# Substitutions in a minibinder against an ArsR-family regulator

The target was a bacterial DNA-binding transcriptional regulator of the ArsR family.

Target sequence: MFASTRTYTGYVIPQHPERHQIRLENVLTALGNPLRLKIVRTLAAGGEQACGTILDGVSKSTLTRHWKVLRDSGIIWQRPYGRENLLSLRREDLDARFPGLLDALLTAADVEQTESSPDASERQVTPTSAEATA

Starting minibinder: DEKEEAEKIVKEFYRLMKAIQKSGDYNEYDYLSEEIYEAIKPLLKKLLKADDEDYDEYFYGMKLLLKVFEVIYKKEEEKKKKKKKEKK

Predicted structure:
């Protein structure tokens, strides 16, 4: 049912706000950082992921600070699994609390990234190998 | 000054909220826009009192919020275009 249905089964689970405790201003503040927004986009694209694989080139201590903010706001689940922490979007909770918000947010974030998109890179080569054999 | 910038931002949110609400039948986007508008006041208060690091985060969040409203508005506009096409 919940992504953390075993949240009180005897291990220390960080406190995740319940669905009704999620406040929009906290969600918006948590996304007031480009790195945290990138974490959210990565989870949206790839689903539940280990914290160590979410972003290349970012130290574990930096990532930990940022996902704690996302967790406390209610945007992500942190699920301990062995030595790892698995992170996932609380999509069902966010959609229930704020219908349309997550989709609009992901769309808005994509617009911000596409202005520096590499798909607009100039293709310098188009070998129109028109045969001109004599 | 900073007070003028904050007032300008609030006016933009109000305009966008009204534009979303006028786009058609009352729907989830109308509800969401009301919730967002209600959340603006605490964010602006934090922005006006923020230290350098917190200021950047609140400002970035406010910019993201405006982009969210633009996305919602565009979705409602596309909905109206599709309705016109399907009314044939």
């Amino acid at each position: 049912m919940f992504a953390s249905t075993r949240t009180y089964t005897g291990y220390v689970i960080p406190q995740h706000p319940e669905r009704h405790q999620i406040r929009l201003e906290n969600v918006l503040t948590a996304l007031g950082n480009p790195l945290r927004l990138k974490i959210v986009r990565t989870l949206a694209a790839g689903g539940e992921q280990a914290c160590g694989t979410i972003l290349d080139g970012v130290s574990k201590s930096t990532l930990t600070r940022h996902w704690k903010v996302l967790r406390d706001s209610g945007i992500i689940w942190q699920r301990p699994y062995g030595r790892e922490n698995l992170l996932s979007l609380r999509r069902e909770d966010l959609d229930a609390r704020f219908p349309g918000l997550l989709d609009a947010l992901l769309t808005a974030a994509d617009v911000e990234q596409t202005e520096s998109s590499p798909d607009a890179s100039e293709r310098q080569v188009t070998p129109t190998s028109a045969e001109a054999t004599a | 000054d900073e007070k003028e910038e904050a007032e300008k931002i609030v006016k933009e949110f109000y305009r966008l909220m009204k534009a979303i609400q006028k786009s058609g039948d009352y729907n989830e986007y109308d509800y969401l826009s009301e919730e967002i508008y209600e959340a603006i006041k605490p964010l602006l208060k934090k922005l006006l009192k923020a230290d350098d690091e917190d200021y950047d985060e609140y400002f970035y969040g406010m910019k993201l919020l405006l982009k969210v409203f633009e996305v919602i508005y565009k979705k409602e506009e596309e909905k109206k275009k599709k309705k016109k096409k399907e009314k044939k």

All structures and effects described here were predicted by computation, not measured, and real binding may differ.

## 1. Mutant E28K+K74A

E28K+K74A was predicted to be beneficial and replaced the starting design as the reference. Binder residue 28, in a loop, lay against target Pro99 both before and after its charge was reversed. Position 74, in the binder's third helix, had no lasting target contact as lysine or alanine. The contacts did not explain the gain, and neither substitution could be credited alone.

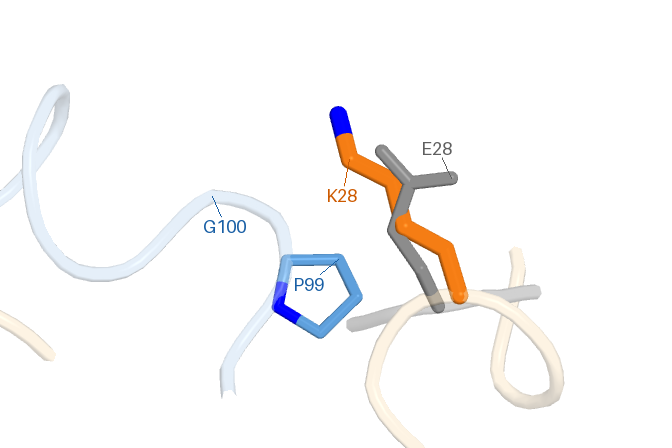
E28K beside target Pro99 and Gly100, with the old side chain gray, the new one orange and target residues blue. Throughout, dashed lines are the polar contacts of just the one model drawn; the text goes by what most predictions agree on, which may be fewer bonds.

## 2. Mutant Y31E+G61S

The prediction for Y31E+G61S was strongly deleterious, with no reliable binding arrangement found. Tyr31, in the binder's second helix, had rested against target Phe98 and Pro99 and hydrogen-bonded to the Pro99 backbone. Binder Gly61, in the third helix, had grazed target Leu28 and Gly32. Replacing a ring with a charge, or crowding the glycine site, could have been responsible.

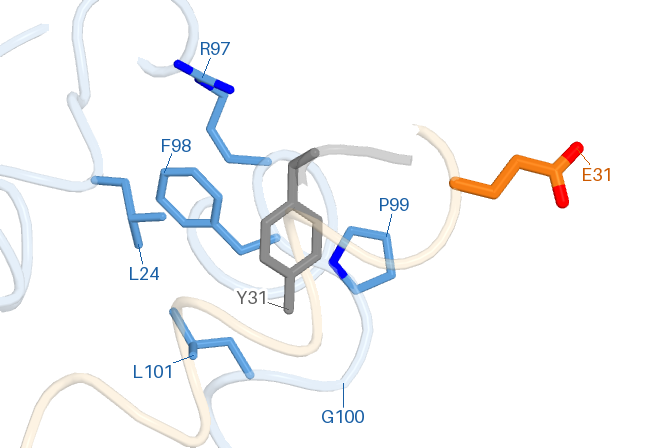
Y31E superimposed on the reference pose, near target Phe98, Pro99 and Leu101.

## 3. Mutant Y31M+L43Q

Y31M+L43Q was also predicted to be strongly deleterious, leaving the binder's placement uncertain. Methionine kept position 31 nonpolar but lacked the tyrosine's ring and hydroxyl. In the same helix, glutamine introduced a polar amide where binder Leu43 had met target Leu28. Either could have weakened the modelled association.

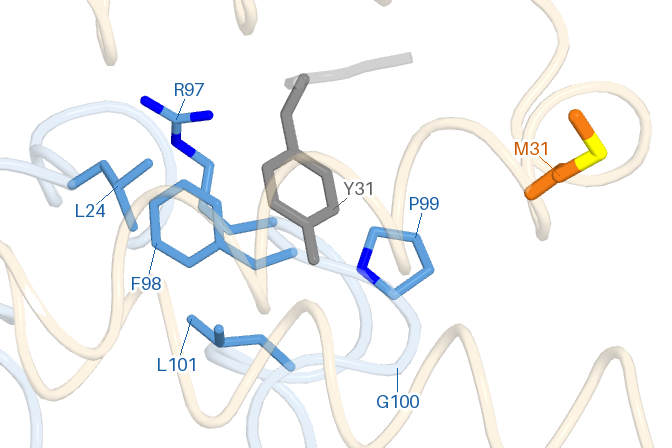
Y31M overlaid on the reference pose, near target Phe98, Pro99 and Leu101.

## 4. Mutant L43F+V68L

A strongly deleterious effect was predicted for L43F+V68L, which could not be docked with confidence. Binder Leu43 had contacted target Leu28, while Val68, in the binder's third helix, had fitted against target Ala104 and Leu105. Both replacements were hydrophobic but larger, suggesting a mismatch of shape at one or both sites.

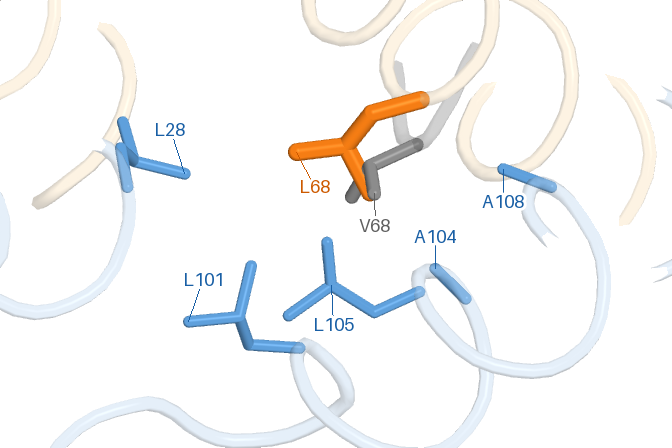
V68L among target Leu101, Ala104 and Leu105.

## 5. Mutant E57K

On its own, E57K was predicted to be strongly deleterious, and the complex lost its defined geometry. Glu57, in the binder's third helix, had touched target Gly32 and formed a salt bridge with target Arg36. Lysine probably turned that attraction into repulsion between positive charges.

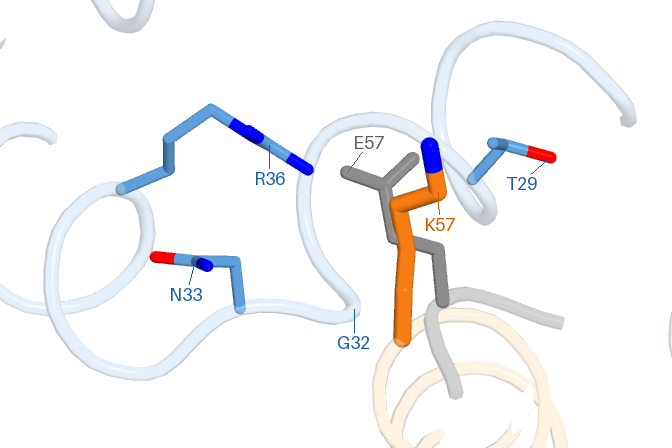
E57K near target Gly32, Asn33 and Arg36.

## 6. Mutant Y60R+G61W

The pair Y60R+G61W was predicted to be severely deleterious and gave no dependable arrangement. Binder Tyr60 had covered target Gly32, Asn33, Pro34 and Leu37, a surface suited to a flat ring. Arginine exchanged that ring for a flexible, charged chain, while tryptophan added great bulk beside target Leu28 and Gly32. Their effects could not be separated.

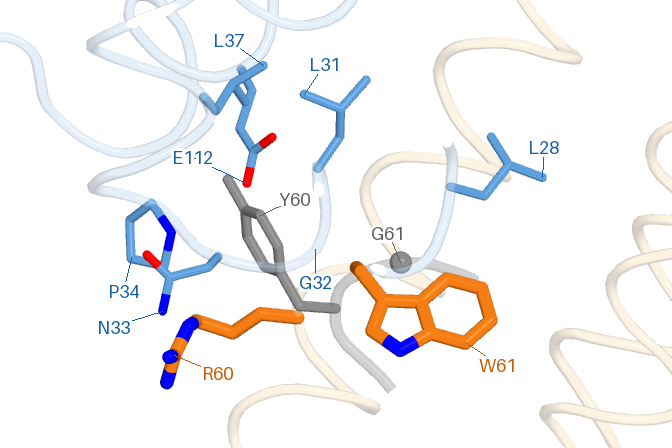
Y60R+G61W near target Leu28, Gly32, Asn33, Pro34 and Leu37.

## 7. Mutant V68R

V68R was predicted to be strongly deleterious, with the binder no longer reliably positioned. The binder's valine had offered a compact nonpolar surface to target Ala104 and Leu105. Arginine was probably too long for this site, and burying its charge would have been costly.

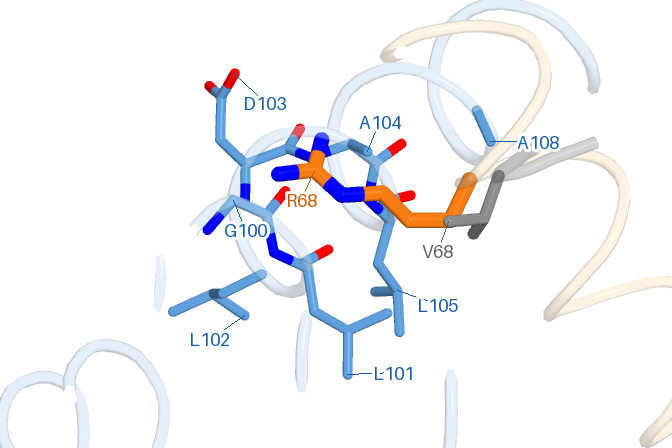
V68R placed on the reference pose, near target Leu101, Ala104 and Leu105.

## 8. Mutant Y31M

Even alone, Y31M was predicted to be strongly deleterious, yielding no well-defined complex. It was therefore sufficient to account for mutant 3, leaving the effect of L43Q unknown. Hydrophobicity apparently could not replace the binder tyrosine's ring against target Phe98 and Pro99, its hydrogen bond, or both.

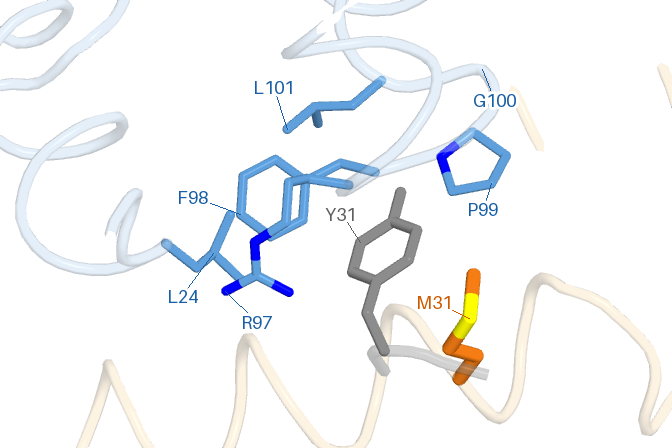
Y31M beside target Phe98, Pro99 and Leu101.

## 9. Mutant L65D+K75M

For L65D+K75M, the predicted effect was strongly deleterious and the placement uncertain. In the binder's third helix, Leu65 had lain against target Leu28, whereas Lys75 had only brushed target Asp103, Ala104 and Thr107. A carboxylate facing a leucine seemed the likelier cause, although it was not tested alone.

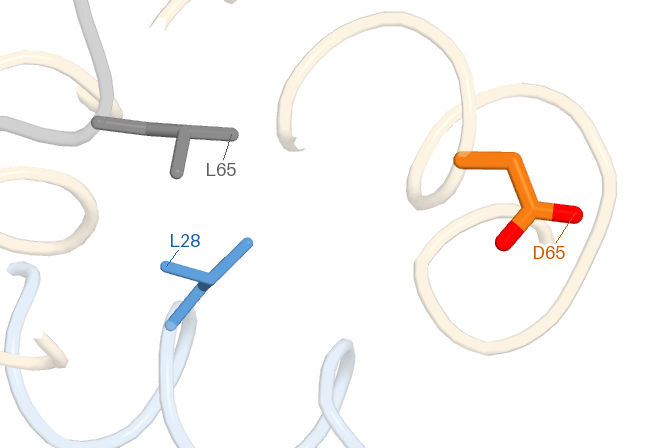
L65D superimposed on the reference pose, beside target Leu28.

## 10. Mutant Y31D

Y31D was predicted to be highly deleterious, again without a trustworthy binding mode. Short, charged aspartate was poorly suited to cover target Phe98 and Pro99. Together with the glutamate and methionine mutants, it suggested that this reference depended on the tyrosine at binder position 31.

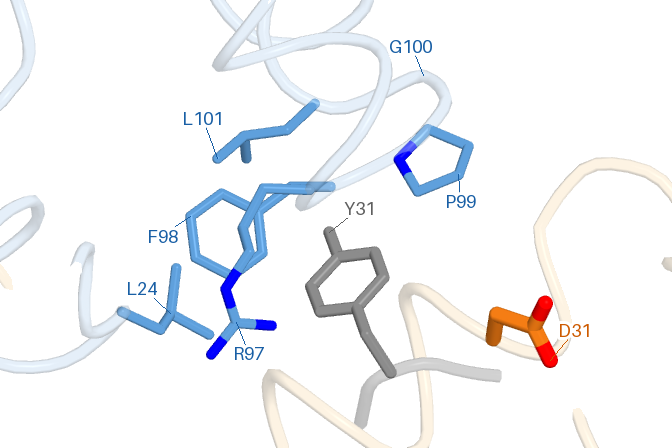
Y31D near target Phe98, Pro99 and Leu101.

## 11. Mutant L64K+V71P

The combination L64K+V71P was predicted to be strongly deleterious, and no convincing complex emerged. Binder Leu64 had contacted target Leu37 and Leu105, and binder Val71 had met target Ala104 and Thr107. Lysine brought charge to a hydrophobic patch, while proline could have distorted the third helix by removing a backbone hydrogen bond. Either might have sufficed.

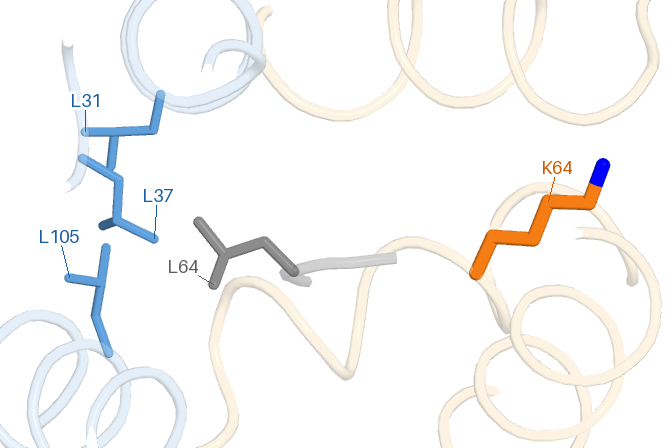
L64K overlaid on the reference pose, among target Leu31, Leu37 and Leu105.

## 12. Mutant L65I+V68I

L65I+V68I was predicted to be beneficial and became the reference. Both binder positions kept their target partners: Leu28 for Ile65, and Ala104 and Leu105 for Ile68. The binder shifted, bringing its Tyr31, Lys67 and Phe69 against target Leu24, Ala108 and Leu28, respectively. Binder Ala39 lost target Leu24, and binder Glu57 lost target Gly32.

Unlike the leucine in mutant 4, Ile68 retained valine's branching near the backbone, which may have suited the site. Both mutants carried a second substitution, however, so this remained an inference.

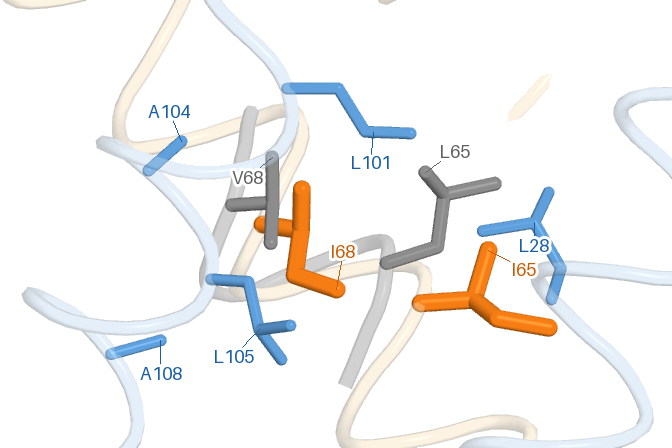
L65I+V68I near target Leu28, Ala104 and Leu105.

## 13. Mutant E35D+L43I

Though conservative, E35D+L43I was predicted to be deleterious and was not retained. Position 35, in the binder's second helix, had no persistent target contact with either acid. Binder Leu43 had by now only skimmed target Thr29, and isoleucine added a faint contact with target Glu25. Elsewhere, binder Phe69 lost target Leu28 and Leu101, so the cost may have been indirect.

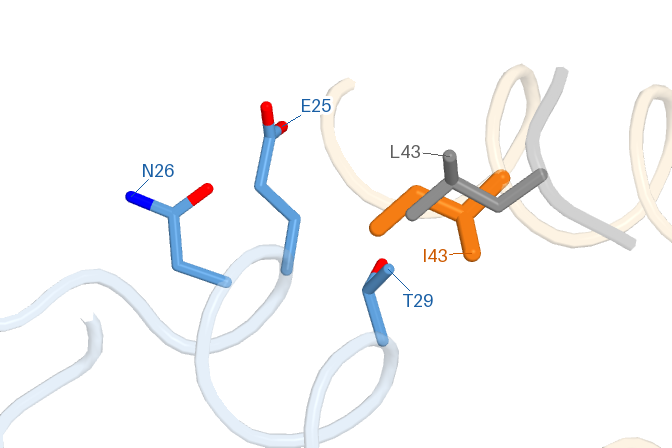
L43I beside target Glu25, Asn26 and Thr29.

## 14. Mutant I65A

A beneficial effect was predicted for I65A, making it the new reference. Alanine still reached target Leu28, and its smaller size may have let the binder settle differently. As the binder shifted, its Leu32 gained target Gly100 and Leu101, and its Ala39 regained target Leu24. Binder Tyr31 lost target Leu24, Phe98 and the hydrogen bond to Pro99, so these interactions appeared dispensable in the new arrangement.

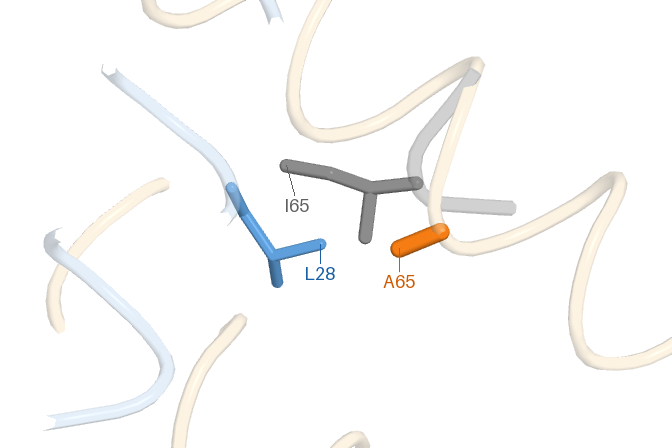
I65A beside target Leu28.

## 15. Mutant K75N

K75N was predicted to be deleterious, and the lysine was kept. Neither residue made a sustained target contact, so the interface offered no direct explanation. Asparagine's lower helix propensity or the loss of positive charge may have mattered.

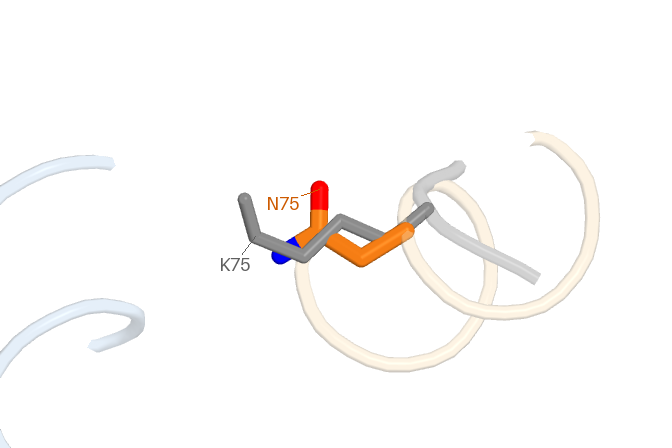
K75N, with no target residue near enough to be drawn.

## 16. Mutant P42I

P42I was predicted to be beneficial and was carried forward. Binder residue 42 lay against target Glu25 before and after, but removing proline may have made the second helix more regular. Binder Ile72 gained target Ala104, while binder Tyr31 lost target Pro99 and binder Leu32 lost target Gly100.

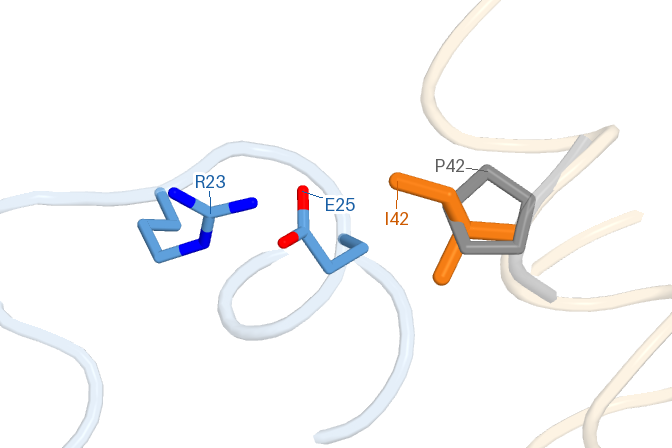
P42I near target Arg23 and Glu25.

## What the predictions favored

The best design was mutant 16, carrying E28K+P42I+L65A+V68I+K74A. It was predicted to be far better than the start, with a confidently modelled interface.

Final minibinder: DEKEEAEKIVKEFYRLMKAIQKSGDYNKYDYLSEEIYEAIKILLKKLLKADDEDYDEYFYGMKLALKIFEVIYAKEEEKKKKKKKEKK

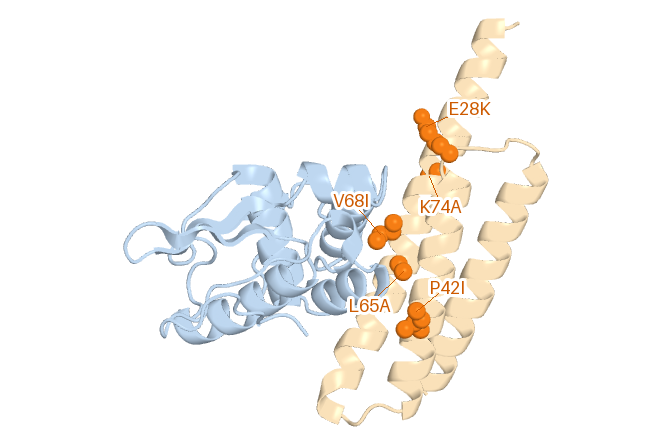
The final complex, with the target pale blue, the binder pale orange and side chains differing from the start as orange spheres.

The predictions favored two binder helices presenting a largely nonpolar face. On the second helix, Leu32 met target Leu101, while Ile36, Ala39, Ile42 and Leu43 covered target Leu24, Glu25 and Leu28. On the third, Tyr58, Tyr60, Leu64 and Ala65 met target Thr29, Gly32, Leu31 and Leu28, respectively. Branched binder residues Ile68, Val71 and Ile72 gathered around target Ala104.

Complementary charges bordered this face: binder Glu57, Glu35 and Lys67 paired with target Arg36, Arg97 and Glu115, respectively. Of these, only the bridge to Arg36 was probed directly, and it favored the acid.

In the binder, the predictions favored a small nonpolar residue at 65, lysine over asparagine at 75, and isoleucine over proline at 42. Tyrosine remained the safest choice at 31, although its contacts faded and it was not retested afterward. Lysine at 57 and arginine at 68 were clearly disfavored. Paired substitutions argued more tentatively against charge at 60, 64 or 65, departures from Leu43 or Gly61, and proline at 71.